Researcher: The target is a response regulator from Cytophagales.

Target sequence: MARRYRIIITDDDDDDRLLFKSVFDSSGMDCDVSFAGDGVELLDFLENARHLPALIFLDLNMPRMDGFATLDELRSNPAFRSIPVIIFTTSSLPEHITRCYQLGANSYLIKPSGYQQLTTLIHQIRTFWFDTARLPSRT

Starting binder: SPMEKYFTPANLKSIKELKKKFAELEDDDEKRQQAIGLMFAVRLLALQGNEPMVEKMLKKLEEVLS

Modeller: All structures and binding effects here are model predictions, and experiments might show something different.

Researcher: Does M57N in the binder favour binding or disfavour it?

Modeller: It strongly favours predicted binding. In helix 4, methionine simply rests against the target's N106, whereas asparagine hydrogen-bonds to both its backbone and its side chain. Pairing one amide with another probably explains the gain, even though the binder's R43 loses a hydrogen bond to target Q124. This mutant becomes the parent.

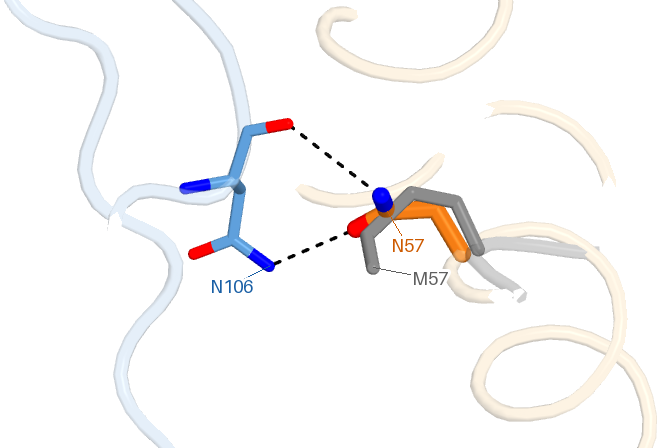
M57N beside target N106, with the old side chain gray, the new one orange and the target blue. Each close-up shows one of several predicted models, with close polar atoms joined by dashes; the description keeps to bonds found in a majority of the models.

Researcher: Is the Q33D, A41I mutant worse at binding than that parent?

Modeller: Yes, far worse in the predictions. In helix 3, Q33 hydrogen-bonds to the backbone of target R4 and R6, and A41 sits against target N106. The mutant cannot be placed reliably. Aspartate is shorter and lacks glutamine's hydrogen-bond donor, while isoleucine adds bulk, so either could be responsible.

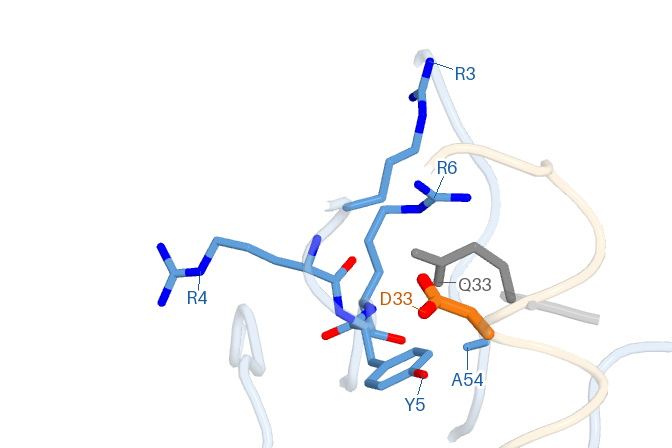
Q33D laid onto the parent's pose, with target R3, R4, Y5, R6 and A54.

Researcher: Is R32I with F40M an upgrade?

Modeller: No, a large predicted downgrade. Both lie in helix 3. Position 32 trades a hydrogen bond to target Y5 for packing against target R3. M40 still meets the target's F24, L55 and I125 but loses M29. A flexible chain may fill this hydrophobic pocket less well than a ring, though the two effects cannot be separated.

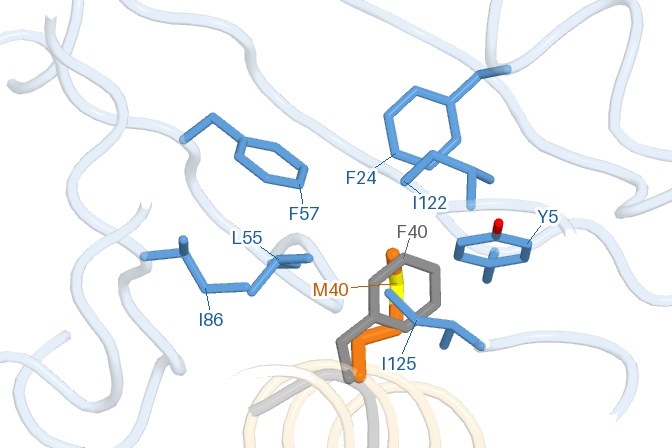
F40M among target residues including F24, L55, F57 and I125.

Researcher: For binding to the target, is F7V an upgrade or a downgrade?

Modeller: A steep downgrade, as modelled. F7 reaches from a binder loop to the target's F128, and with valine no dependable binding arrangement emerges. The short, branched side chain probably cannot replace that contact between rings.

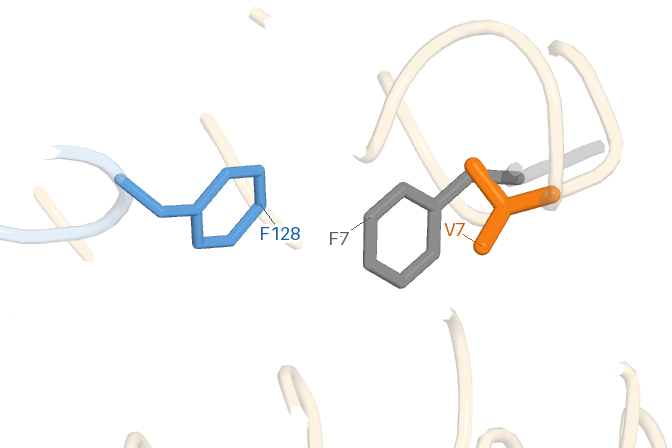
F7V laid onto the parent's pose, beside target F128.

Researcher: Does leucine there, F7L, favour binding or disfavour it?

Modeller: It is predicted to disfavour it heavily. Leucine loses the contact with target F128 and finds no lasting replacement. Together with valine, this suggests that being hydrophobic is not enough, and that a ring's shape or reach matters.

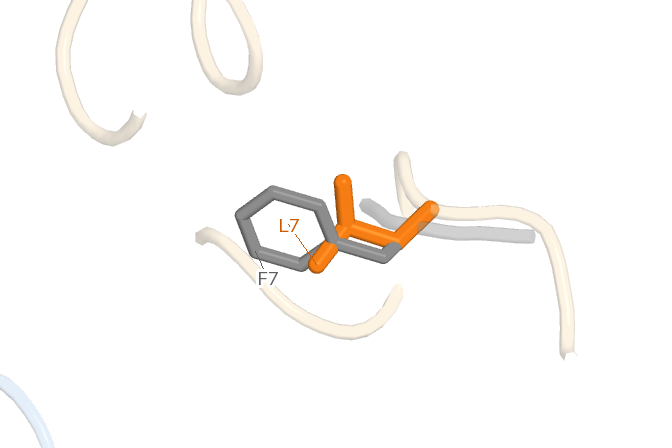
F7L, with the parent laid onto the mutant's pose and no target residue near enough to draw.

Researcher: Is the M3Y, R43K mutant worse at binding than the parent?

Modeller: Yes, it is computed to be much worse. M3 in helix 1 touches target F128, and R43 in helix 3 touches target I125 and F128. Neither replacement holds a steady contact. The binder shifts, and its F7 and I15 also come off target F128, so disruption of that patch is a likely cause.

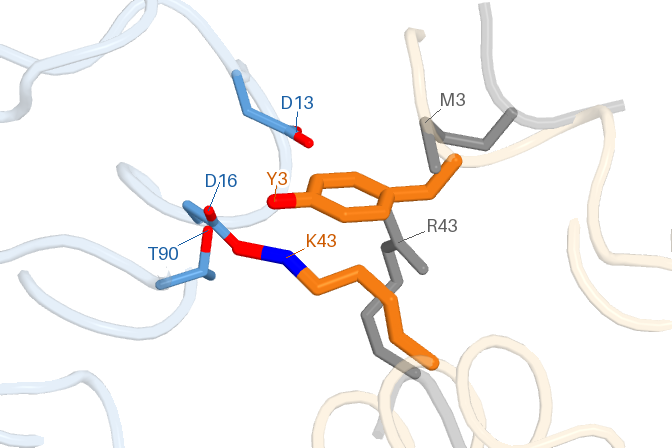
R43K and M3Y, with the parent laid onto the mutant's pose, near target D13, D16 and T90.

Researcher: Is M39Y with N57S an upgrade?

Modeller: No, a major predicted downgrade, with no trustworthy placement. M39 in helix 3 lies against target W129 and F130, and its backbone hydrogen-bonds to that tryptophan. Tyrosine may crowd those rings, or serine may be too short to keep N57's bonds to target N106.

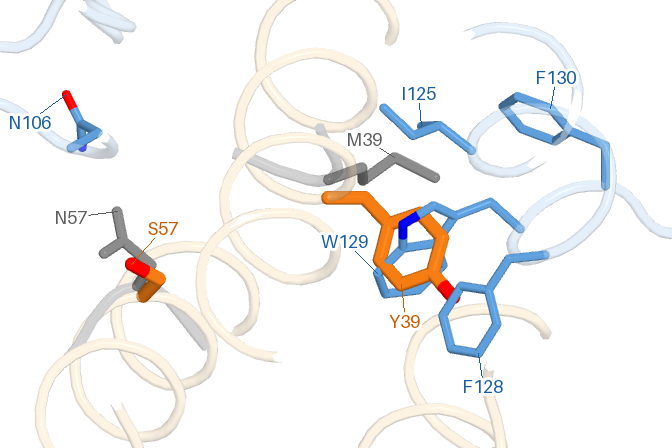
M39Y and N57S laid onto the parent's pose, near target N106, W129 and F130.

Researcher: Is F22G with N50D an upgrade or a downgrade for binding?

Modeller: A large downgrade in the model. F22 in helix 2 packs against target F130, which glycine hardly reaches. Loop position 50 only grazes target Y101, before and after. The binder's M3, F7 and I15 all lose target F128, although its F40 gains packing. Glycine may loosen helix 2, but the new charge at 50 could also contribute.

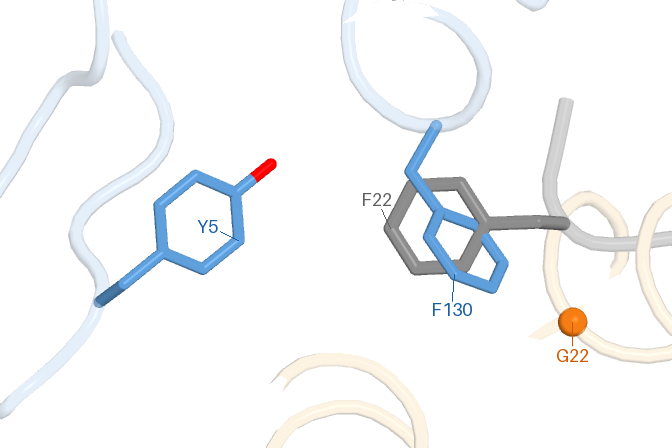
F22G beside target Y5 and F130.

Researcher: Does I15A with L44I favour binding or disfavour it?

Modeller: It sharply disfavours predicted binding. In helix 2, A15 keeps target F128 but loses W129. In helix 3, I44 keeps target I86 and L109 and adds S107, but loses L121 and I125. Both substitutions thin the packing against the same target helix, which may explain the drop.

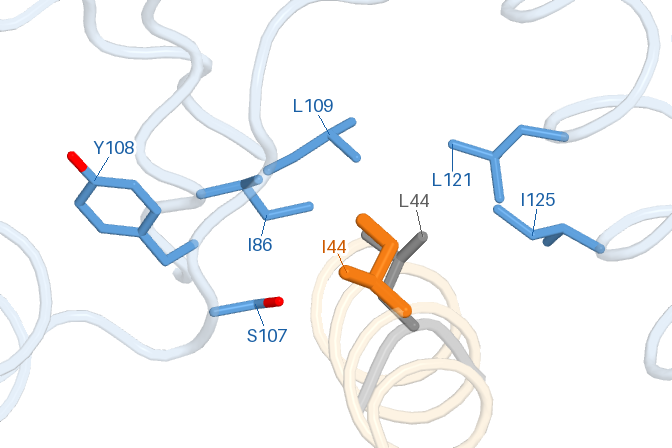
L44I among target I86, S107, L109, L121 and I125.

Researcher: Is the L18A, M39F mutant worse at binding than the parent?

Modeller: Yes, far worse by prediction, and its position on the target is uncertain. L18 in helix 2 only brushes target W129, while M39 packs against target W129 and F130. Both mutants with a ring at 39 fare poorly, hinting that flexible methionine fits better, but each carries a second substitution.

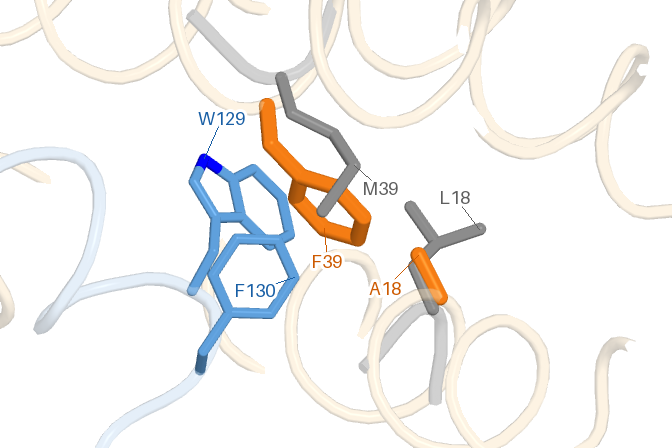
M39F and L18A laid onto the parent's pose, with target W129 and F130.

Researcher: Is D27V an upgrade?

Modeller: No, a severe predicted downgrade, without a reliable pose. D27 sits in a loop and scarcely meets target M1 and R3, so its contacts do not explain this. Aspartate might support the loop's shape or suit the positive charge nearby.

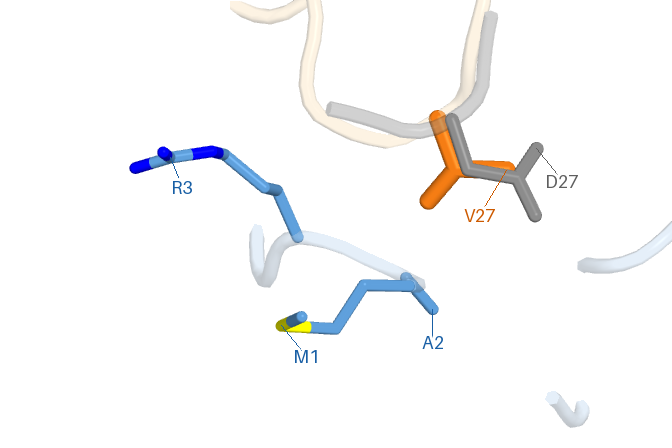
D27V laid onto the parent's pose, near target M1, A2 and R3.

Researcher: For binding, is I36A with L44I an upgrade or a downgrade?

Modeller: A big downgrade, with the binder modelled in a different pose. Position 36 in helix 3 leaves target Y5, M29 and F130 and only skims L19, S22 and V23. Position 44 moves from its hydrophobic patch to target K111, P112 and S113. L44I now appears in two poor mutants, though never alone.

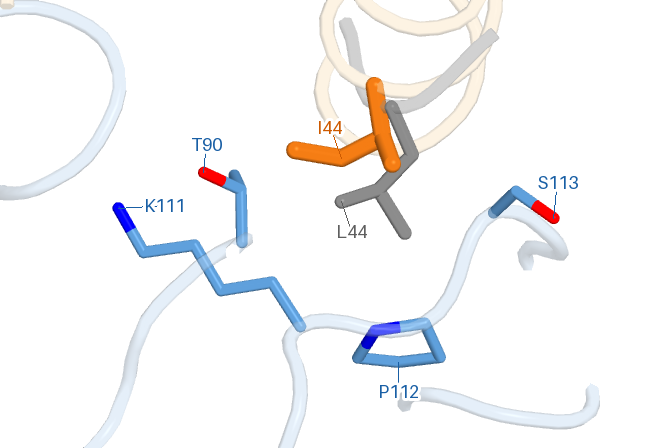
L44I, with the parent laid onto the mutant's pose, near target T90, K111, P112 and S113.

Researcher: Does E30Q with A41I favour binding or disfavour it?

Modeller: It is expected to disfavour it greatly. In helix 3, neutral Q30 gives up the salt bridge to target R6. I41 keeps target N106 and adds L55, P84 and I86, yet the binder's I36 and L45 lose target M29 and Y101, respectively. The extra bulk may disturb how the helix sits, or the lost charge may matter.

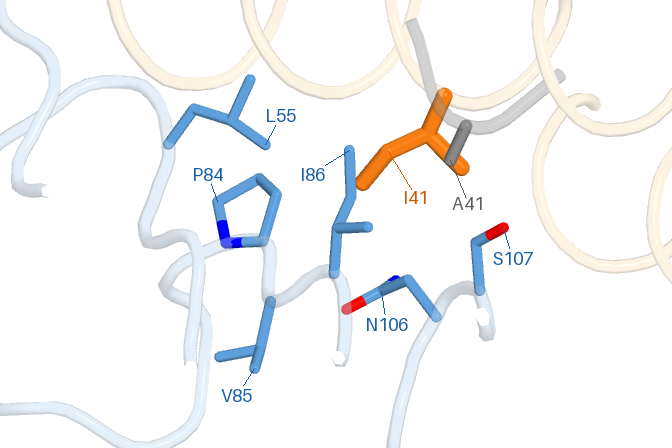
A41I among target L55, P84, I86 and N106.

Researcher: Is the I36V, F40W mutant worse at binding than the parent?

Modeller: Yes, predicted to be much worse, with no convincing fit. Tryptophan may be too large for F40's pocket between target F24, M29, L55 and I125. Valine also trims the side chain facing target Y5, M29 and F130, so the cause is unresolved.

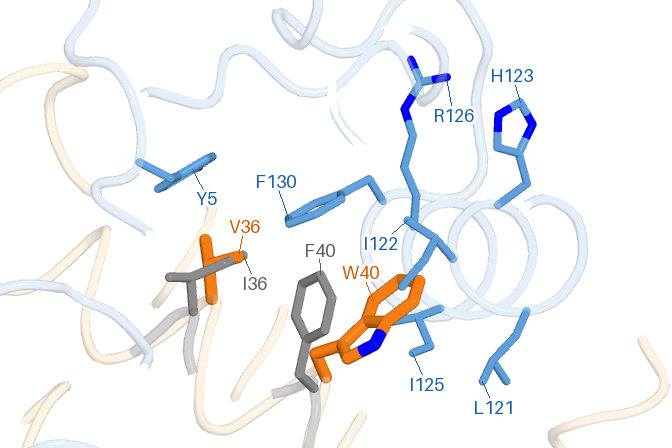
F40W and I36V laid onto the parent's pose, near target Y5, I122, I125 and F130.

Researcher: Is I36A with L45N an upgrade?

Modeller: Yes, a predicted upgrade. L45 in helix 3 rests on target Y101 and S107, whereas asparagine hydrogen-bonds to target S107 and the backbone of N106. A36 retains only target Y5, but the binder's F40 gains target F57 and I86, while some contacts with target W129 disappear. Polar pairing or a better seated F40 could account for the gain. Both substitutions pass into the new parent.

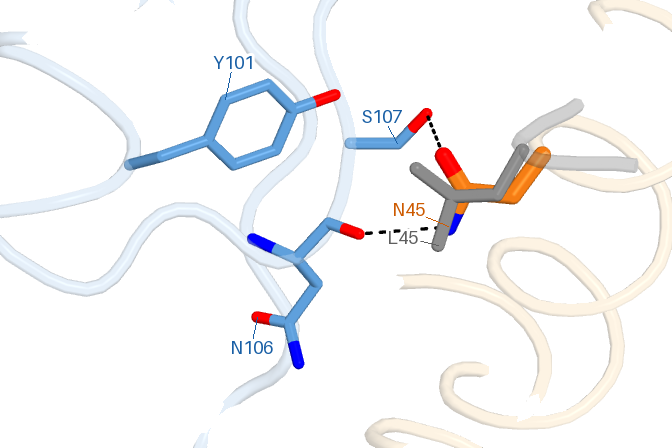
L45N beside target Y101, N106 and S107.

Researcher: Is F7Y with R43G an upgrade or a downgrade for binding?

Modeller: An upgrade, as computed. Y7 keeps a ring against target F128 and adds a hydrogen bond to W129, consistent with the aromatic preference suggested by valine and leucine. G43 gives up arginine's packing on target I125 and F128, making only faint contact with I125 and W129. The binder's A36 and F40 now reach target F130, perhaps because removing arginine makes room. Neither substitution can take sole credit, and both join the parent.

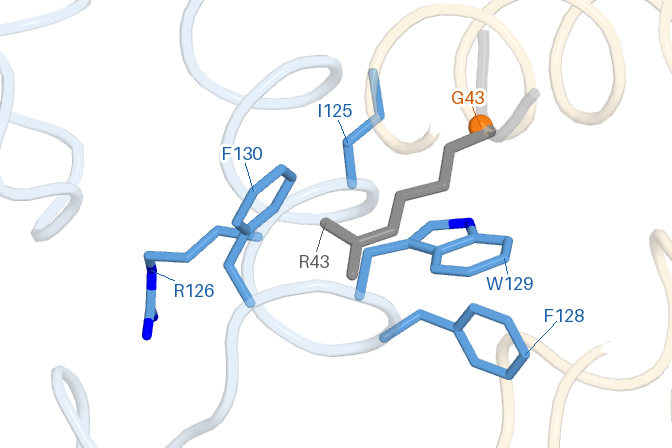
R43G near target I125, F128, W129 and F130.

Researcher: Does N45S favour binding or disfavour it?

Modeller: Neither, it seems, as predicted binding is about the same. Serine loses asparagine's hydrogen bonds to target N106 and S107 and only lightly touches them. Those bonds therefore appear dispensable here, which cautions against crediting them for the earlier gain. The parent keeps N45.

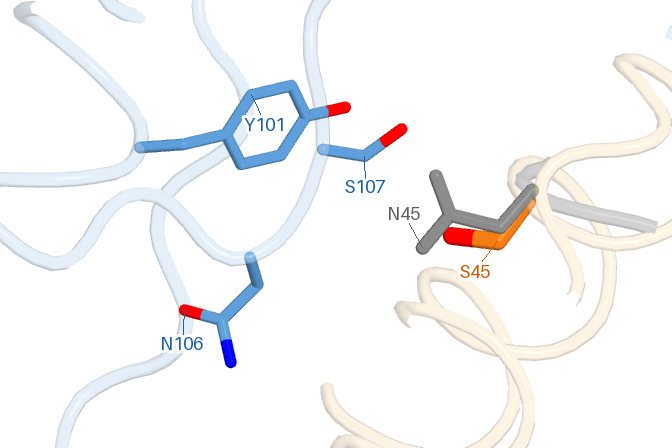
N45S beside target Y101, N106 and S107.

Researcher: Which design is best overall?

Modeller: The one carrying F7Y, I36A, R43G, L45N and M57N. Its predicted binding is far better than the starting binder's, and its interface is modelled with confidence.

Final sequence: SPMEKYYTPANLKSIKELKKKFAELEDDDEKRQQAAGLMFAVGLNALQGNEPMVEKNLKKLEEVLS

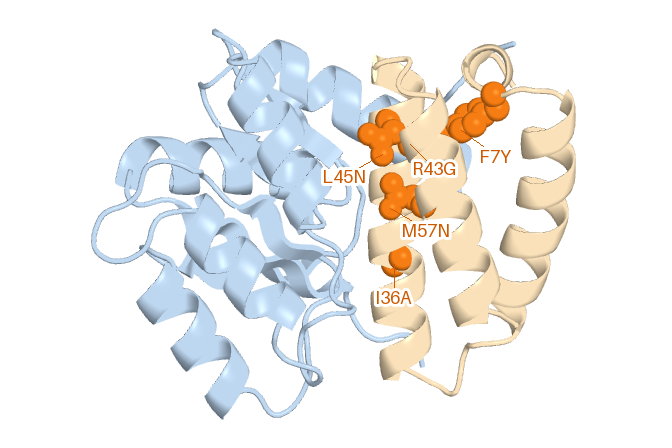
The final complex, with the target pale blue, the binder pale orange and side chains that differ from the start as orange spheres.

Researcher: What does this target want from a binder?

Modeller: The predictions favour a hydrophobic centre on helix 3. That means F40 in the pocket around target F24, L55 and I125, L44 against target I86, L109 and L121, and flexible M39 against target W129 and F130. Alongside, they favour an aromatic ring at binder position 7 and hydrophobic bulk at 15, covering target F128 and W129.

At the polar edges, they favour amides. Binder N57 pairing with target N106 is the only gain traced to a single substitution, and binder Q33 bonds to the target's backbone at R4 and R6. Binder position 45 accepts asparagine or serine, and 36 and 43 can be small, at least with their accompanying substitutions.

The clearest things to avoid in the binder are valine or leucine at 7 and valine at 27. With less certainty, since the evidence comes from paired substitutions, the predictions also disfavour rings at 39, methionine or tryptophan at 40, isoleucine at 41 or 44, and cutting back the side chains at 15 or 22.